The target was bacterial 6-carboxy-5,6,7,8-tetrahydropterin synthase.

Target sequence: MPGIYDICVQDHFAAAHSLRGYDGNCSNLHGHNWVIEAHIRCTKLNQLGMGIDFRDVKGVVKDVLSKLDHTNLNEVAEFGSINPTAENLAKFLYSELSRRLNTEFIKVQKIMVFESPGCGSSYQEI

Starting minibinder: NLSEKERREIRKFIEHLRVMIGKDREEKARLEAEGSPEALAEAAETQKKIETMKRMIRQLEAQL

Predicted starting complex, target first:
């Protein structure tokens, strides 16, 4: 009888951004302490009873976030032509983390990105 | 035109960046004193981070 296990890993980074093309007062540069949650699904456990080691997941997440941390997100290549919104960050992180973590038995399910406490967006694929 | 709340938030983020620059300067100095090729390469990367944060502070300050 196959079971499903879900793992949540949280991390954070500090970065500034602005919104291009916003009404009249557009593109005030401002900073956030961004919080992300990676929700990962595992359908098989190893001999130690783990779907994936939390330390490996946190290491991959930290490596991806290190490219964003303490930068102006509008100057990051992936955001040169699209605004670095919480939504677009969530999609970017979903793609990057899926490429690094997905296996036959492991799938990134959803990424949540909070630009401030209580204000977040998510991305998932069905 | 920034509101007073927006100005306070920008100033807080600038202060955070200044604290981080200070920490990175200390780390760079330790790496340079160590002097191995690996430490010197890491010191150079730390300097790039410092320059990025300094540029960001200038951009943020220009709005105030």
């Amino acid at each position: 009888m196959p079971g499903i296990y879900d793992i949540c890993v949280q991390d954070h980074f500090a970065a500034a951004h602005s919104l291009r093309g916003y009404d009249g007062n557009c593109s005030n540069l401002h900073g956030h302490n961004w919080v992300i949650e990676a929700h990962i699904r595992c359908t098989k456990l190893n001999q130690l009873g783990m779907g994936i080691d939390f330390r490996d997941v946190k290491g991959v997440v930290k490596d991806v976030l290190s490219k964003l941390d303490h930068t102006n997100l509008n100057e990051v290549a992936e955001f040169g032509s699209i605004n670095p919104t919480a939504e677009n960050l969530a999609k970017f992180l979903y793609s990057e983390l899926s490429r690094r973590l997905n296996t036959e038995f492991i799938k990134v399910q959803k990424i949540m990105v909070f630009e401030s406490p209580g204000c977040g967006s998510s991305y998932q694929e069905i | 035109n920034l509101s007073e709340k927006e100005r306070r938030e920008i100033r807080k983020f600038i202060e955070h960046l200044r604290v981080m620059i200070g920490k990175d300067r200390e780390e760079k100095a330790r790496l340079e004193a160590e002097g191995s090729p690996e430490a010197l390469a890491e010191a150079a990367e730390t300097q790039k981070k410092i320059e990025t944060m300094k540029r960001m502070i200038r951009q943020l300050e220009a709005q105030l």

All structures were computer models, and the effects on binding were predicted from them rather than measured.

## Round 1: L60M

Leu60, on the binder's second helix, rested against the target's Leu29. Mutating it to methionine was predicted to be advantageous, and L60M entered the incumbent. Met60 kept Leu29 and also reached target His30, while binder Lys49 gained a hydrogen bond to the backbone of target Asp69. The longer, flexible side chain probably covered more of this surface.

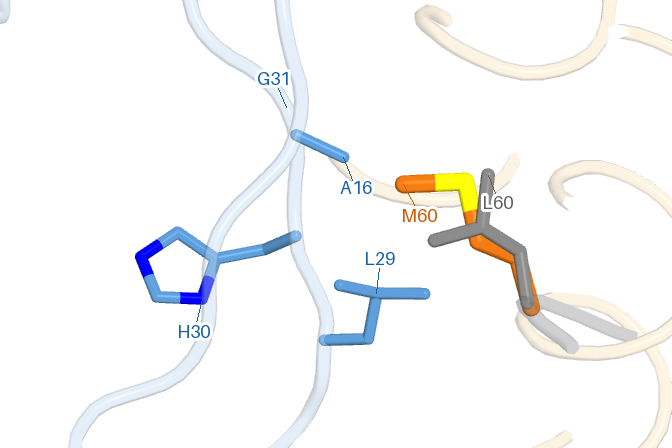
L60M near target Ala16, Leu29, His30 and Gly31, with the old side chain in gray, the new one in orange and target residues in blue. Here and below, any dashes link polar atoms that lie close in one sampled model; the text follows the consensus of the predictions, so the two can differ.

## Round 2: F13Y

Phe13, on the binder's first helix, lay across the target's strand residues Ala14, Ala15 and Gly31. F13Y was predicted to be severely damaging. No reliable bound arrangement emerged, so there were no new contacts to inspect. A ring pressed against such small residues may have had neither room nor a polar partner for an added hydroxyl.

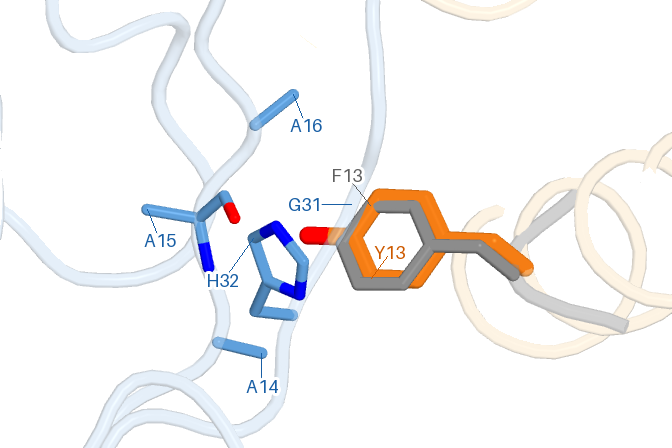
F13Y beside target Ala14, Ala15, Ala16, Gly31 and His32.

## Round 3: M56Q

Met56, on the binder's second helix, touched target His70, Thr71 and Asn72. Glutamine here was predicted to destabilize the complex greatly, and the binder could not be placed with confidence. Since the two side chains are similar in length, the likely problem was burying a polar amide.

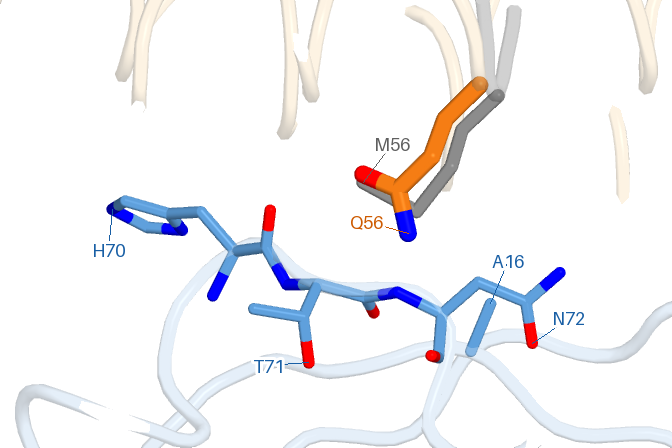
M56Q with target Ala16, His70, Thr71 and Asn72.

## Round 4: M20Q

The same substitution came next at binder Met20, which leaned on target His70 from the first helix. M20Q was computed to be favorable and was carried forward. Gln20 still touched His70, and binder Lys49 lost its hydrogen bond to target Asp69, so the contacts did not explain the gain.

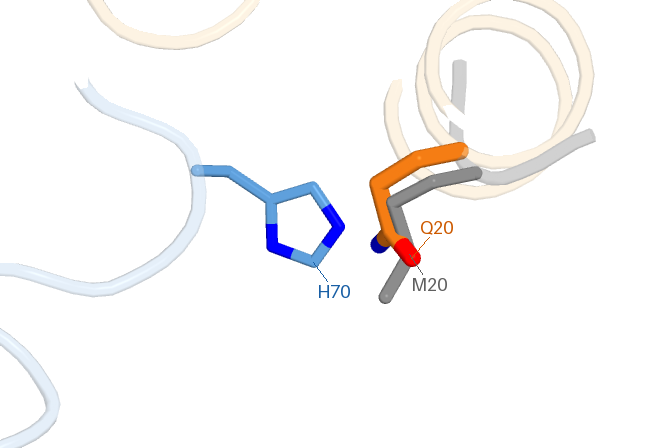
M20Q next to target His70.

## Round 5: Q63M

Near the binder's C-terminus, Gln63 contacted the target's loop residues Asn28 and Leu29 and hydrogen-bonded to the Leu29 backbone. Q63M was predicted to be strongly deleterious. Methionine touched both residues but lacked the hydrogen bond, probably the main cost. Elsewhere, binder His16 gained contact with target Ala14, and binder Leu2 lost target Asn28.

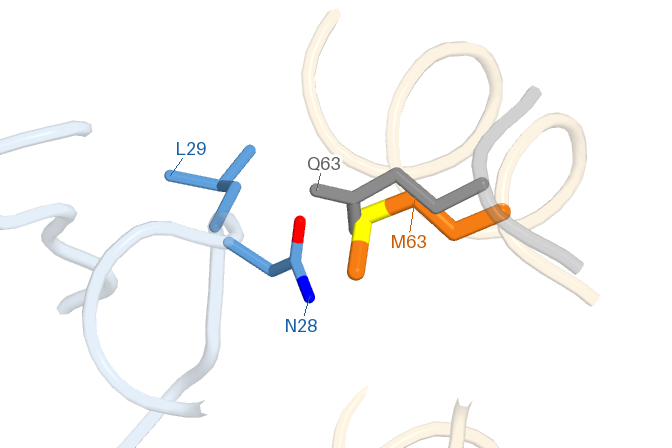
Q63M against target Asn28 and Leu29.

## Round 6: F13M

F13M replaced the binder's ring over target Ala14, Ala15 and Gly31 with a flexible nonpolar chain. The mutation was computed to be highly unfavorable and left no dependable model of the complex. Hydrophobicity alone apparently could not stand in for a broad, flat ring.

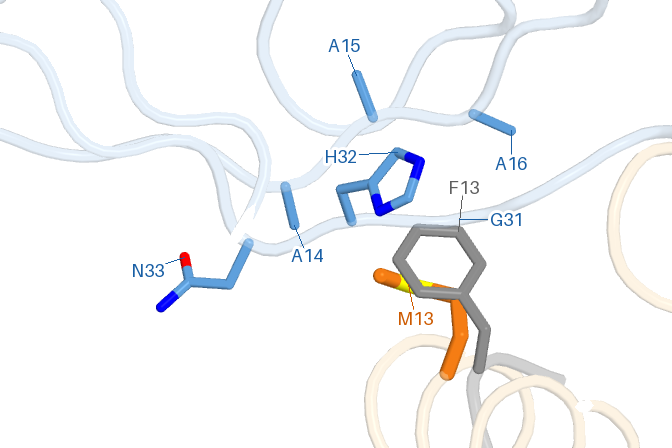
F13M near target Ala14 to Ala16 and Gly31 to Asn33.

## Round 7: R55Q

Arg55, on the binder's second helix, formed a salt bridge with Glu75 on a target helix. Exchanging it for glutamine was predicted to destabilize the complex. Gln55 only grazed Glu75, and the loss of both reach and positive charge was the likely cause.

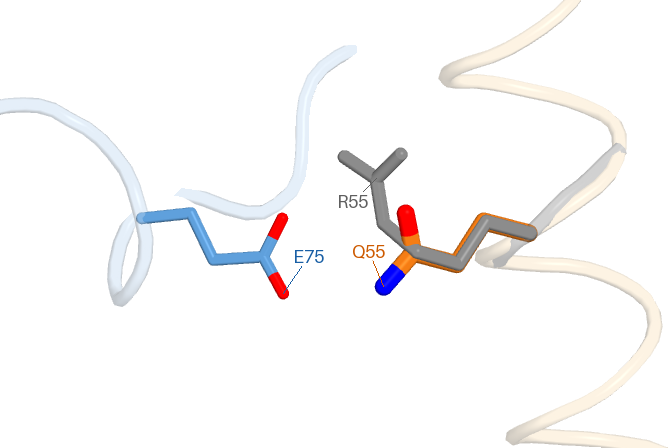
R55Q opposite target Glu75.

## Round 8: F13H

Histidine took the place of binder Phe13, which covered target Ala14, Ala15 and Gly31. A heavily damaging effect was predicted, with the binding position left uncertain. Histidine is aromatic, but its smaller, polar ring was probably a poor match for alanine methyl groups and glycine.

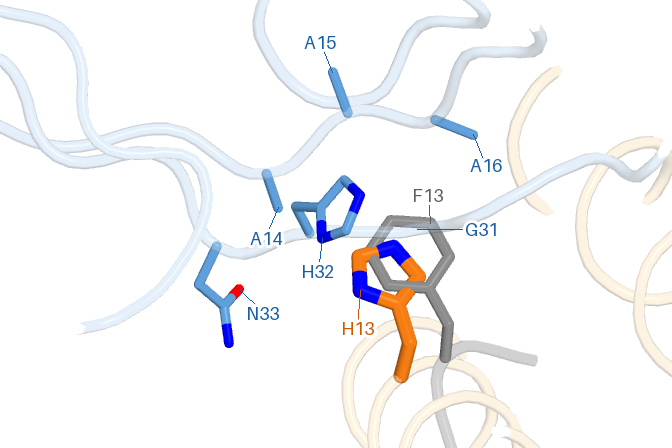
F13H alongside target Ala14 to Ala16 and Gly31 to Asn33.

## Round 9: Q59T

In the incumbent, Gln59 of the second helix sat against target Leu29. Q59T was predicted to be neutral and was not adopted. Thr59 preserved the contact, suggesting that a shorter side chain could do that job.

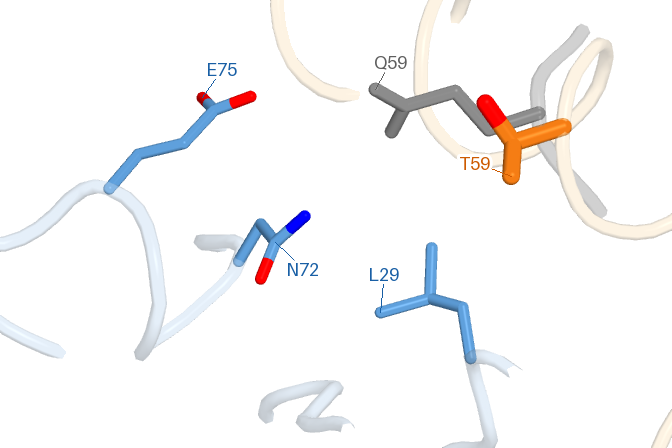
Q59T with target Leu29, Asn72 and Glu75.

## Round 10: M56L

By this stage, binder Met56 touched target Thr71 and Asn72. M56L was predicted to stabilize the complex, and it joined L60M and M20Q in the incumbent. Leu56 retained both contacts and added target Ala16 and Leu29.

Other binder residues shifted too: Leu17 met target His70, Thr52 met target Thr71 and Met60 reached target Ala16, while Gln59 lost target Leu29. Compact, branched and still nonpolar, leucine may have let both helices settle more snugly.

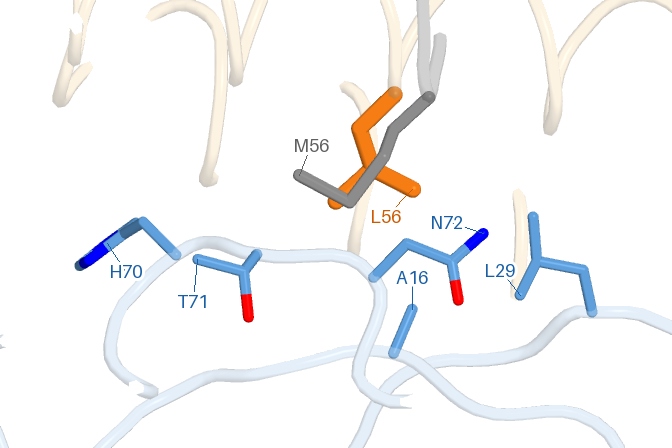
M56L among target Ala16, Leu29, His70, Thr71 and Asn72.

## Round 11: F13T

F13T put a small, branched side chain where binder Phe13 met target Ala14, Ala15 and Gly31. It was predicted to be sharply deleterious, and no trustworthy binding mode was found. Threonine presumably covered too little of the patch while bringing a hydroxyl to it.

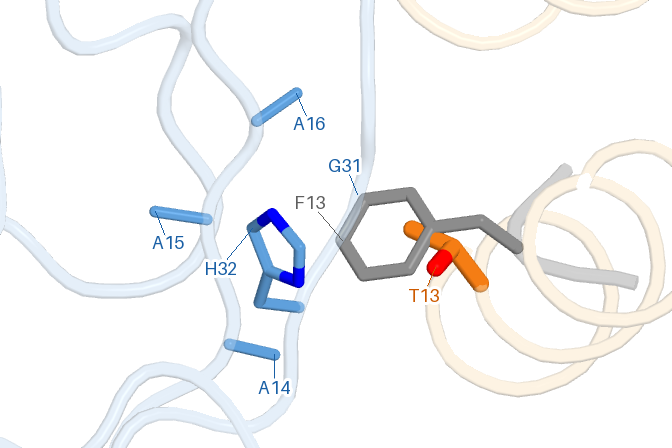
F13T facing target Ala14, Ala15, Ala16, Gly31 and His32.

## Round 12: T46I

Thr46, on the binder's second helix, had no consistent contact with the target. Isoleucine was predicted to be tolerated, with no clear gain, so the incumbent kept threonine. Ile46 found no regular partner either, which probably explained the indifference.

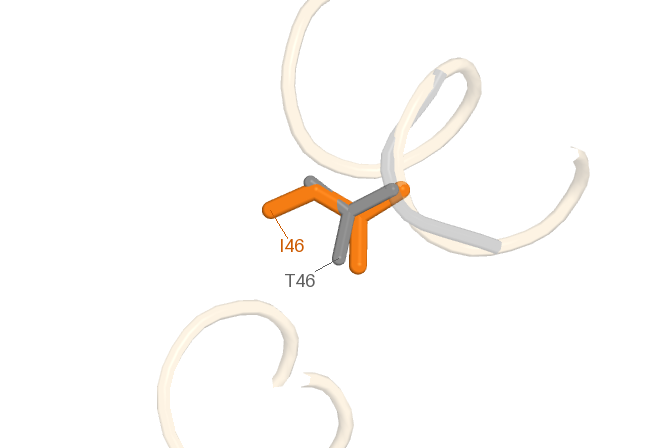
T46I, with no target residue close enough to be drawn.

## Round 13: Q20D

Q20D introduced a negative charge where binder Gln20 rested on target His70. The change was computed to be unfavorable. Asp20 kept that contact and added a hydrogen bond to His70, but binder His16 lost its own bond to the same residue. The two side chains, one helical turn apart, may have competed for a single partner.

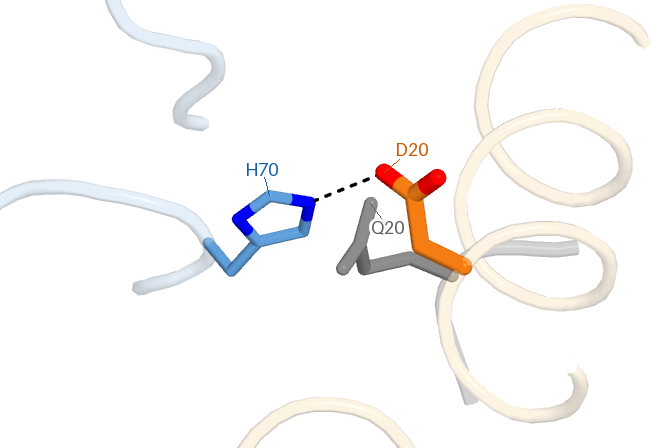
Q20D beside target His70.

## Round 14: Q63M

Q63M recurred, now in the Leu56 background, where binder Gln63 still touched target Asn28 and Leu29 and bonded to the latter's backbone. Again it was predicted to destabilize the complex severely. Met63 kept the packing without the hydrogen bond, and binder Met60 lost target Ala16. The same result in two backgrounds strengthened the case that the amide mattered.

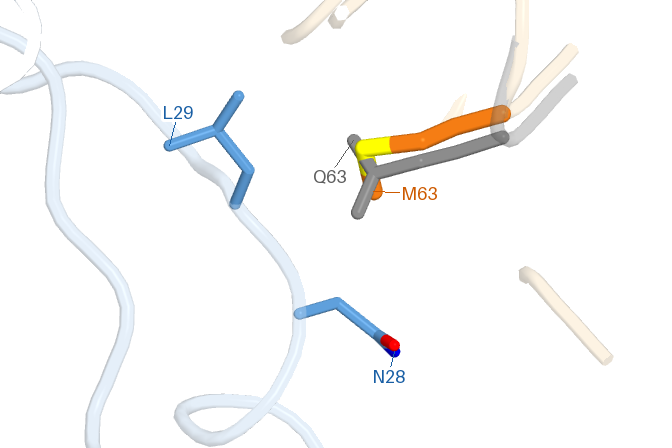
Q63M near target Asn28 and Leu29.

## Round 15: L56F

Binder Leu56 nestled among target Ala16, Leu29, Thr71 and Asn72. Enlarging it to phenylalanine was predicted to be very damaging, and the model gave no convincing placement for the binder. The rigid ring was probably too bulky for a space that accepted methionine and suited leucine.

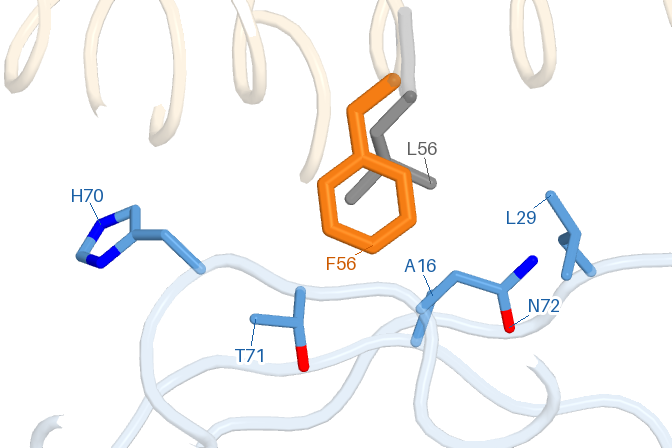
L56F amid target Ala16, Leu29, His70, Thr71 and Asn72.

## Round 16: L2F

Leu2, in the binder's N-terminal loop, touched target Asn28. L2F was predicted to be deleterious. Phe2 kept Asn28 and even added target His30, so the contacts offered no explanation.

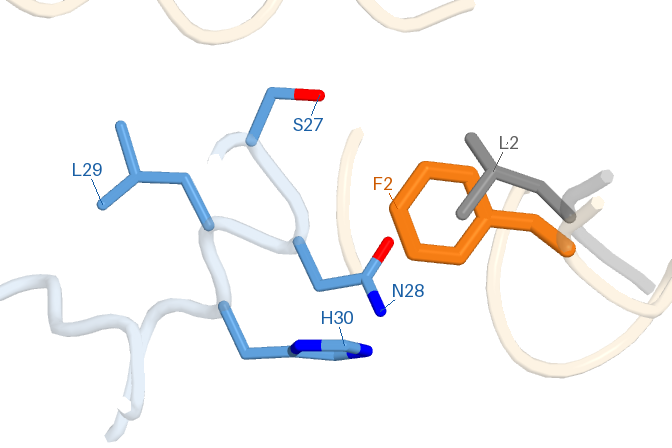
L2F by target Ser27, Asn28, Leu29 and His30.

## The final design and what the predictions favored

The best design was the incumbent from round 10, carrying M20Q, M56L and L60M. Together, these mutations were predicted to be strongly beneficial relative to the start.

Final sequence: NLSEKERREIRKFIEHLRVQIGKDREEKARLEAEGSPEALAEAAETQKKIETMKRLIRQMEAQL

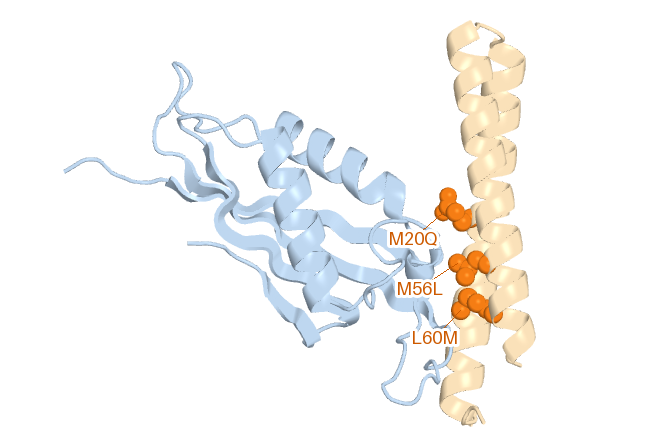
The whole final complex, with the target in pale blue, the binder in pale orange and side chains that differ from the start as orange spheres.

The predictions favored a binder with closely fitted nonpolar side chains. Position 13 needed phenylalanine over target Ala14, Ala15 and Gly31, as tyrosine, methionine, histidine and threonine all fared far worse. Position 56 preferred a medium-sized nonpolar residue, leucine ahead of methionine, and took neither glutamine nor phenylalanine. At position 60, methionine spanned target Ala16, Leu29 and His30.

Around these, the models favored specific polar partners: binder Gln63 for the backbone of target Leu29, binder Arg55 for target Glu75, and binder His16 and Gln20 for target His70, although His16 was never mutated. Binder Gln59 hydrogen-bonded to target Asn72 and Glu75 in the final model but had tolerated threonine earlier, and position 46 accepted isoleucine.

On these predictions, the things to avoid were replacing the binder's Phe13, adding polarity or bulk at 56, placing aspartate at 20, and giving up the amide at 63 or the charge at 55. An extra contact was not enough to justify a mutation, as phenylalanine at position 2 showed.